# Minibinder design review: CMP/dCMP-type deaminase domain-containing protein

Target sequence: MSEKYMLRALEISKSALPHCIPNPPVGCVLVKGNRVVSEGHTQAIGGNHAEVQALNAYEGSMDGVVAYVTLEPCSFVGRTPACANTLARSGIKHVVVALLDPDKRNSGKGIAILEQAGIKVDIGLCSHQVNGFLAQYLGKS

Starting binder: SREELKEELDYYFYKFDRAANIVANTDNERIEELALKYLFILKKKVLKLAKEIGDEELYEEIKEEIKEIMKEAFREWKERKLQ

The two are predicted to dock like this:
């Protein structure tokens, strides 16, 4: 795990503003062989989440791929599969999350989906830096 | 189905609550404008879903929750505008 990849995801997430509102500006990078191989950020309302954009843009094997995401993937199943489920089905084996979703409706549920799929999840990398940007777009809890 | 409506209600309420928190906290005019726009759109969507479920007690709970969330968000928003 390396902080530089999470800080890259944070930088990319800023490009989601203002069009992602009311969705939080989230960033995701996929890393393989010490190299960023794909990137994504929250699209305009109705569009893809950061994780889905990064996965859709990547055309390689998932072997050795690690996802770095600034916010816990969503667990909600609506008209489309939850972002956590999309990650779980991608073949990825390792996800690094900077910040848990503070909203009780999602908090821990995205992580649980990933772990139940056998994915290694590390939480907290660069959490202070990410929270410093992201908190204003999340709840106070 | 009723279960699908409840899942959809939870999803839109989650989005509504986030829009309210952005209104309360942002000092960026463009972001505030978007958050305010979607706050009212999401309020209507949440209330419509709650009514479609057909559980009057749930509907009244959701309606009261929305009222309290908006009251707090606009209180914080007004305080920032006066600073």
């Amino acid at each position: 795990m390396s902080e530089k990849y999470m800080l890259r995801a944070l930088e990319i997430s800023k490009s989601a503003l203002p069009h992602c509102i009311p969705n939080p500006p989230v960033g995701c990078v996929l890393v393989k062989g010490n190299r960023v191989v794909s990137e994504g950020h929250t699209q305009a309302i109705g569009g893809n989440h950061a994780e889905v954009q990064a996965l859709n843009a990547y055309e390689g094997s998932m072997d050795g791929v690690v996802a770095y995401v600034t916010l816990e993937p969503c667990s909600f199943v609506g008209r489309t599969p939850a972002c956590a489920n999309t990650l779980a089905r991608s073949g990825i084996k390792h996800v690094v999350v900077a910040l848990l979703d503070p909203d009780k409706r999602n908090s821990g549920k995205g992580i649980a989906i990933l772990e139940q799929a056998g994915i290694k999840v590390d939480i907290g990398l660069c959490s202070h830096q990410v929270n410093g940007f992201l908190a204003q777009y999340l709840g106070k809890s | 189905s009723r279960e699908e409506l409840k899942e959809e209600l939870d999803y839109y309420f989650y989005k509504f609550d986030r829009a309210a928190n952005i209104v309360a906290n942002t000092d960026n005019e463009r972001i505030e404008e978007l958050a305010l726009k979607y706050l009212f759109i999401l309020k209507k969507k949440v209330l419509k879903l709650a009514k479609e479920i057909g559980d009057e007690e749930l509907y009244e709970e959701i309606k009261e929750e929305i009222k309290e969330i908006m009251k707090e968000a606009f209180r914080e928003w007004k305080e920032r505008k006066l600073q």

All structures and effects on binding described here are computed predictions, not measurements.

## Y14R and R18K

Binder Y14 lies against target F76, D103, R105 and N106 and hydrogen-bonds to D101, while binder R18 touches target N23 and P24. If the binder takes on Y14R and R18K, its predicted engagement is impaired. R14 keeps only target F76 and R105, and K18 only P24. Losing the tyrosine's ring and hydrogen bond may be responsible. The starting binder remains the working design.

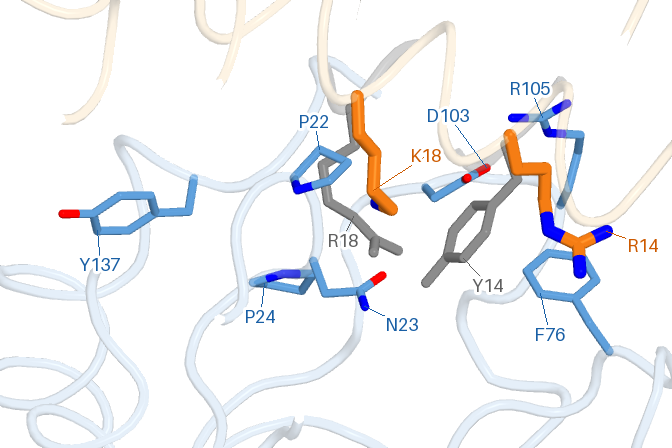
Y14R and R18K near target P24, F76 and R105, with old side chains gray, new ones orange and target residues blue. In every panel, a dashed line is a polar contact in that particular model; the text goes by what most predictions agree on, which may be fewer bonds.

## Y14N, D17L and Y38M

Along with Y14, this variant replaces binder D17, near the like-charged target D103, and Y38, which rests on target P22 and I45. Predicted affinity stands far below that of the working design. The binder cannot be placed reliably, so contacts offer no explanation.

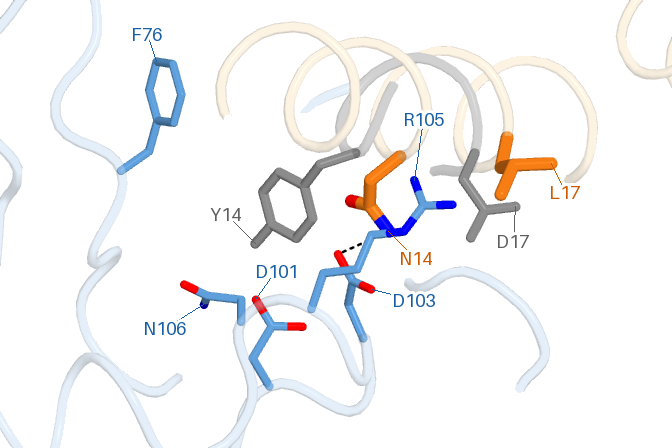
Y14N and D17L, with target F76, D101 and D103.

## Y14Q, N21Q and I31S

Binder N21 touches target G139, and I31 meets target L17, I21 and Y137. The expectation is that changing both along with Y14 weakens binding. Q14 hydrogen-bonds to target D101 and D103 but leaves F76, Q21 shifts to target L138, and S31 keeps only target I21. Polar contacts apparently do not replace the lost nonpolar surface.

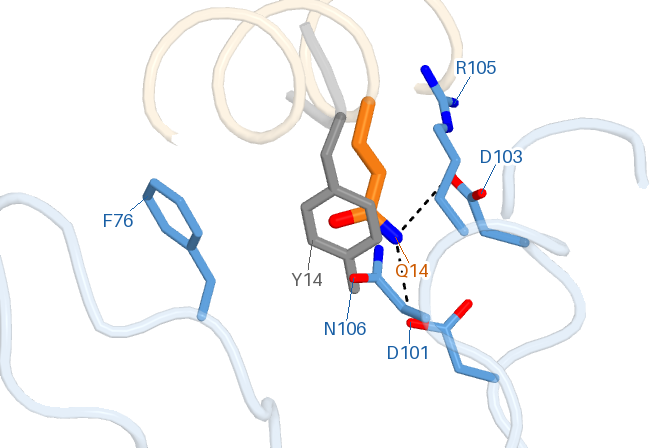
Y14Q among target F76, D101 and D103.

## K6E, R18N and I31F

Binder K6 has no stable partner, R18 lies on target N23 and P24, and I31 on target L17, I21 and Y137. If you make these changes, modelled binding stays about the same. N18 hydrogen-bonds to the target G139 backbone, and F31 trades target Y137 for P18. Binder Y14 loses target R105 and N106, so gains and losses may cancel.

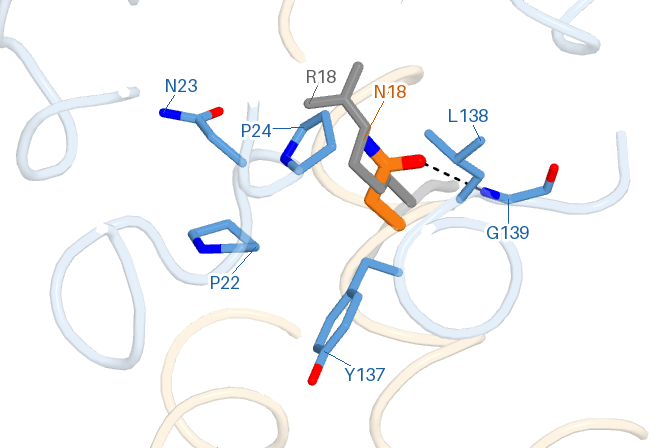
R18N near target N23, P24 and G139.

## Y11R, F13Y and R30I

Binder Y11 touches target F76, F13 grazes target R105, and R30 meets target P18. In a word, the prediction is neutral. R11 and I30 keep those partners while Y13 has none, suggesting that these contacts tolerate different chemistry.

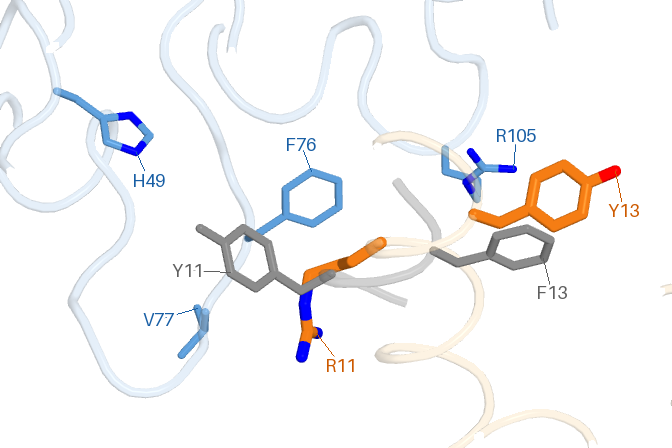
Y11R and F13Y near target F76 and R105.

## Y11V, Y14W and Y38V

Binder Y11 and Y14 share target F76, and Y38 covers target P22 and I45. With these tyrosines replaced, engagement is expected to suffer. V11 loses steady contact, V38 loses target I45, and W14 hydrogen-bonds to target D103 instead of D101. The valines may simply be too short.

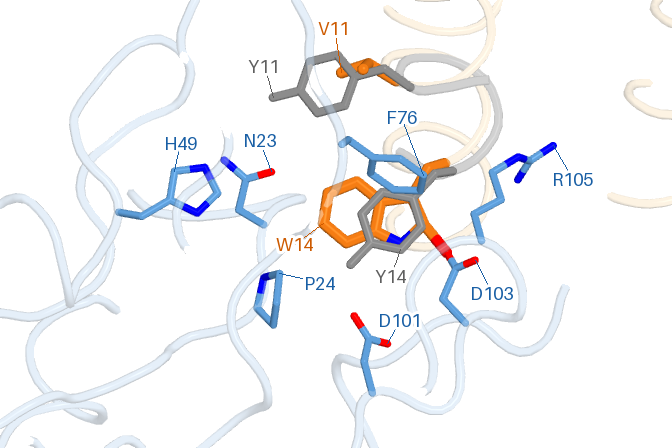
Y14W and Y11V near target F76, D101 and D103.

## E7Q and A19D

Binder E7 has no lasting contact, and A19 only brushes target P22. Computed affinity stands roughly level with the working design. Q7 grazes target V77 and D19 rests on target P22, but binder I22 loses that proline, perhaps an even exchange.

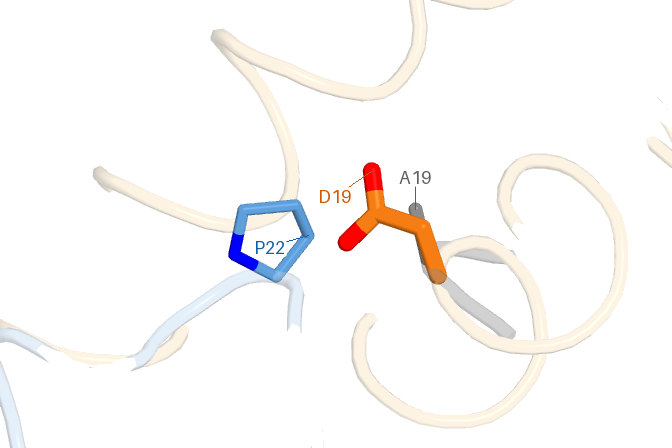
A19D beside target P22.

## K15L and R18N

Binder K15 skims target N23 and I45, while R18 touches target N23 and P24. The prediction is that this pair greatly strengthens binding, and it becomes the working design.

L15 settles against target P22 and N23. N18 hydrogen-bonds to the backbones of target P22 and G139 and touches L138, bridging separate loops. Leucine plausibly suits the nonpolar proline ring, while asparagine's short amide suits exposed backbone. R18N brings no net gain alongside K6E and I31F, so the benefit may depend on L15 or on the pairing.

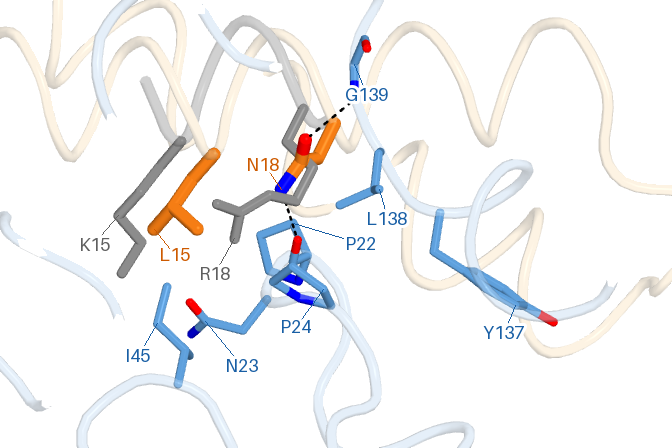
R18N and K15L near target P22, N23, L138 and G139.

## Y11E, R30E and I31E

Binder Y11 now hydrogen-bonds to target N23 and touches F76. R30 meets target P18, and I31 contacts target L17, P18, I21 and Y137. If you make all three glutamate, predicted binding goes up, and this becomes the working design.

E11 and E30 retain target F76 and P18, respectively. E31 lies along target I21 and Y137 and hydrogen-bonds to the latter. A carboxylate suits a tyrosine hydroxyl, which may explain the gain, though no change is isolated.

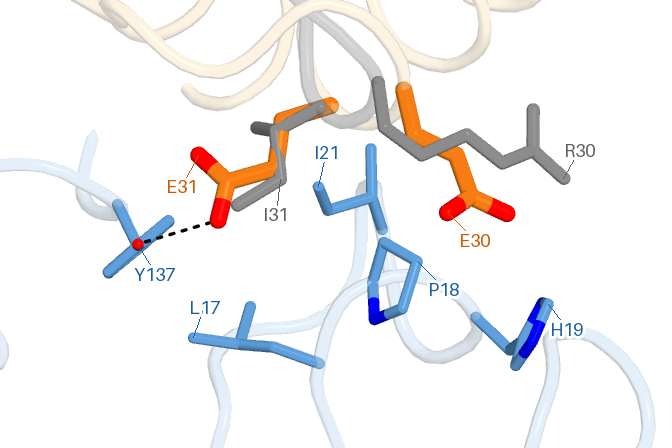
I31E and R30E near target P18, I21 and Y137.

## E8R, N18R and E31Y

Binder E8 forms a salt bridge with target R79, N18 bridges the target loops, and E31 bonds to target Y137. With these changes, predicted engagement is severely impaired. R8 faces the like-charged target R79, and Y31 loses target Y137. R18 gains a salt bridge to target D103 and a bond to the Y137 backbone, but drops asparagine's backbone bonds. Each loss could contribute.

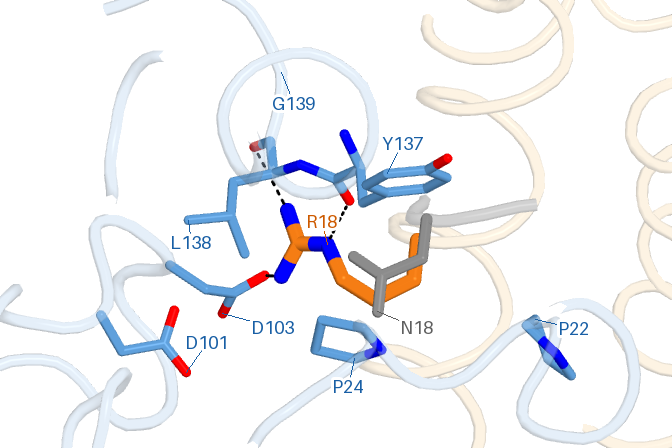
N18R among target P22, D103, Y137 and G139.

## Y14I, I22T and L34V

Binder Y14 now contacts target P24, F76, D101 and D103. I22 touches target I21 and Y137, and L34 touches target P18 and I21. Modelled affinity falls below that of the working design. I14 loses target P24 and D101, T22 loses target I21, and V34 loses target P18. The smaller side chains probably fill the interface less well.

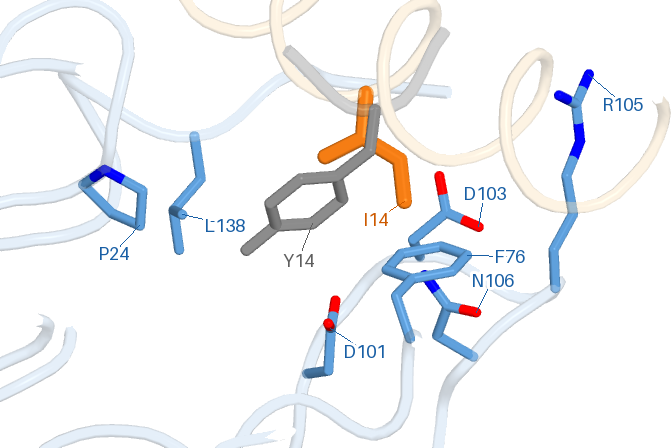
Y14I near target P24, F76 and D101.

## Y14R and E30F

Binder Y14 spans target P24, F76, D101 and D103, while E30 touches target P18. The forecast is that these changes sharply weaken binding. F30 keeps target P18. R14 forms salt bridges with target D101 and D103 but leaves P24 and F76, suggesting that charge pairing cannot replace the ring's fit.

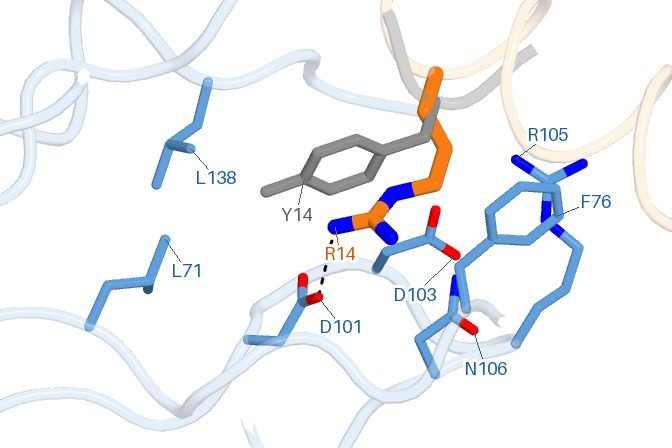
Y14R near target F76, D101 and D103.

## E8G, E11K and N25H

Binder E8 pairs with target R79, E11 touches target F76, and N25 grazes target K140. If you make these changes, computed binding stays about put. K11 keeps target F76, while G8 and H25 have no stable partners. The salt bridge therefore looks dispensable.

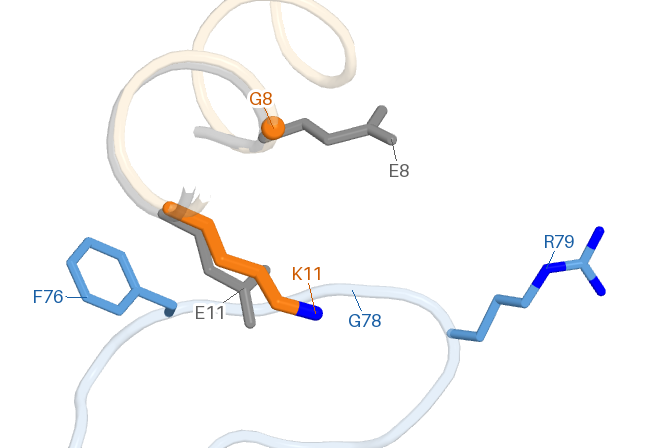
E11K and E8G near target F76 and R79.

## E11S, I22V and E31P

Binder E11 touches target F76, while I22 and E31 both meet target I21 and Y137. The predicted result, in a word, is worse. S11 adds a hydrogen bond to target R79, but V22 loses target I21 and P31 loses target Y137. Those losses may matter, and proline may also strain the binder's second helix.

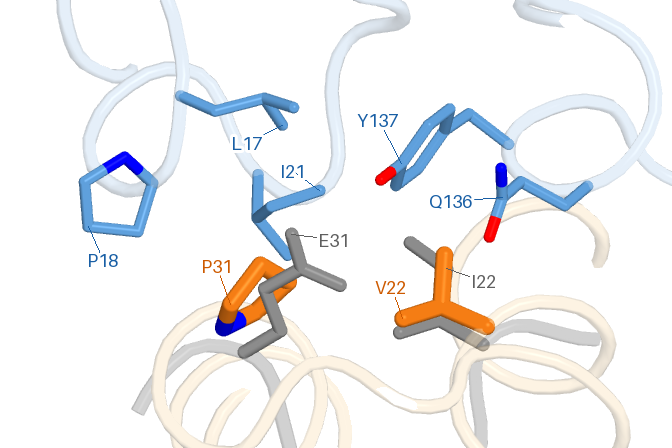
E31P and I22V near target P18, I21 and Y137.

## F13N, L15M and E30M

Binder F13 rests on target R105, L15 on target P22 and N23, and E30 on target P18. With these changes, engagement is predicted to decline. The methionines keep the existing partners, and M15 adds target I45, but N13 scarcely reaches target R105. Binder D17 also loses its hold on target G139 and K140, so the cost may be partly indirect.

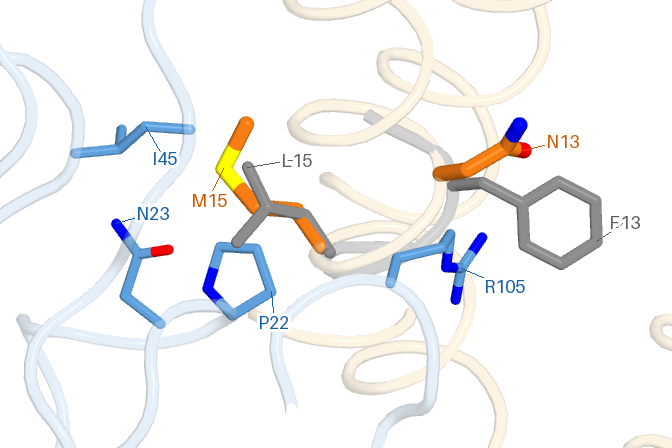
L15M and F13N near target P22, I45 and R105.

## E7W and A19Y

Binder E7 hydrogen-bonds to the target V77 backbone, and A19 brushes target P22. Expected affinity stands far below that of the working design. No dependable arrangement of the complex emerges, so crowding by the large rings is only a guess.

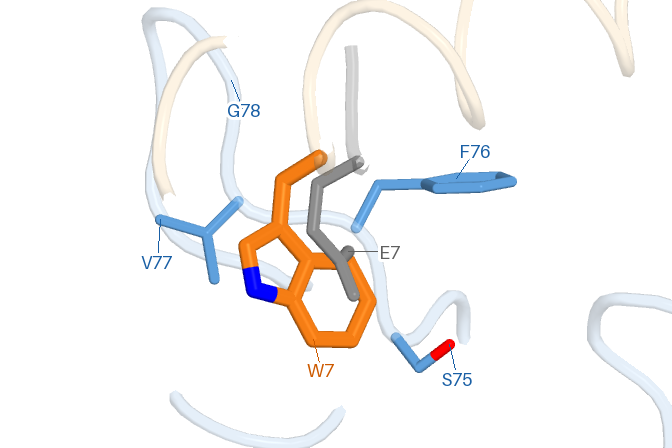
E7W, with target F76 and V77.

## D10F, E11A and L15Y

Binder D10 touches target F76 and R105, E11 touches target F76, and L15 meets target P22 and N23. The expectation is that these changes leave binding essentially unchanged. F10 loses target F76, A11 keeps it, and Y15 adds it to leucine's contacts, possibly compensating.

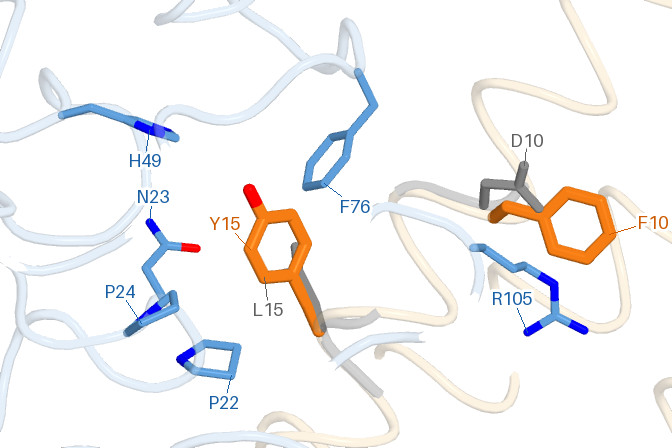
L15Y and D10F near target P22, F76 and R105.

## N18R and E31Q

Binder N18 bonds to the target P22 and G139 backbones, and E31 to target Y137. If you make this pair of changes, predicted binding drops steeply. Q31 keeps its hydrogen bond, while R18 exchanges the backbone bonds for salt bridges with target D101 and D103. Binder D17 also loses target G139 and K140. Releasing that loop is a likely cause.

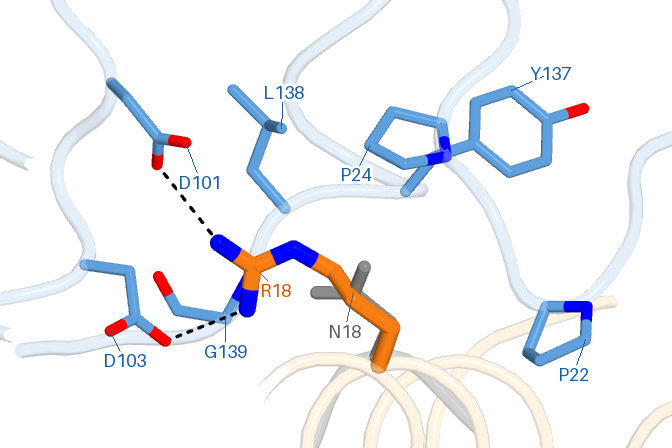
N18R near target P22, D101, D103 and G139.

## E11R, Y14Q and N21E

Binder E11 and Y14 both touch target F76, and N21 hydrogen-bonds to the target Q136 and L138 backbones. In brief, the prediction is much worse. R11 keeps target F76, but Q14 retains only its bond to target D101. E21 loses the backbone bonds, plausibly because a carboxylate cannot donate a hydrogen to carbonyl groups.

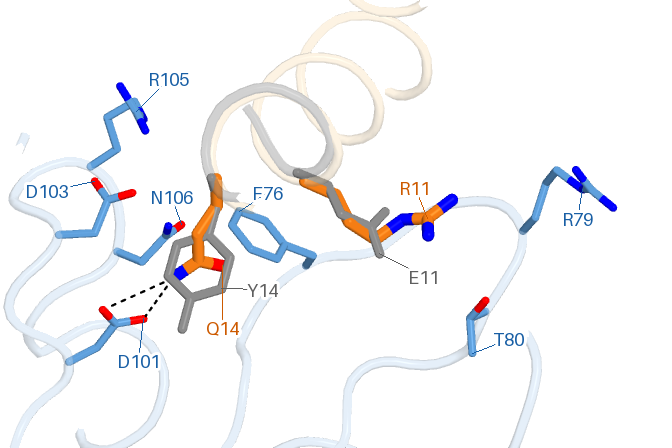
Y14Q and E11R near target F76 and D101.

## The resulting design

The best design carries Y11E, K15L, R18N, R30E and I31E. It is predicted to bind far better than the starting binder, through a confidently modelled interface.

Final sequence: SREELKEELDEYFYLFDNAANIVANTDNEEEEELALKYLFILKKKVLKLAKEIGDEELYEEIKEEIKEIMKEAFREWKERKLQ

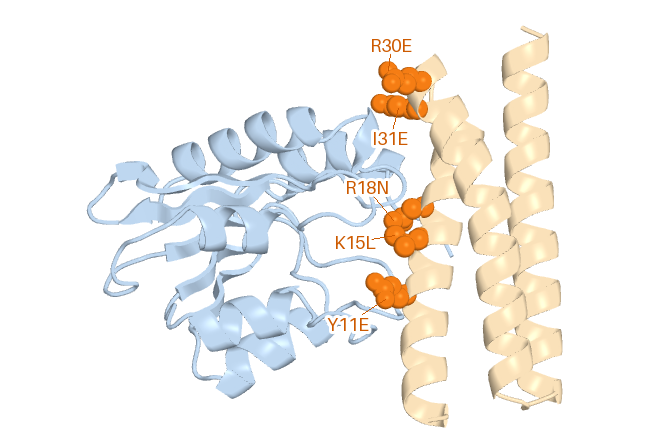
The final complex, with the target pale blue, the binder pale orange and side chains that differ from the start as orange spheres.

## What this target wants from a binder

On the binder's first helix, the predictions favor tyrosine at 14, combining a ring against target P24 and F76 with a hydrogen bond to D101. Every variant replacing it fares worse, though always with other changes present. They also favor leucine at 15 against target P22, where tyrosine seems tolerated, and asparagines at 18 and 21 to hydrogen-bond with target backbone. Binder D17 supports these by pairing with target R105 and holding the loop from G139 to S141.

Around target P18, I21, P22 and Y137, the favored binder keeps substantial nonpolar or aromatic side chains at I22, L34 and Y38, with E31 accepting a hydrogen bond from target Y137. Binder positions 11 and 30 appear more permissive.

The predictions argue against arginine at binder 14 or 18, even when it makes salt bridges, and against shrinking 22, 34 or 38. Proline at 31, glutamate at 21 and large rings at 7 and 19 together are also suspect. Close fit and backbone hydrogen bonds appear to count for more here than added charge pairs.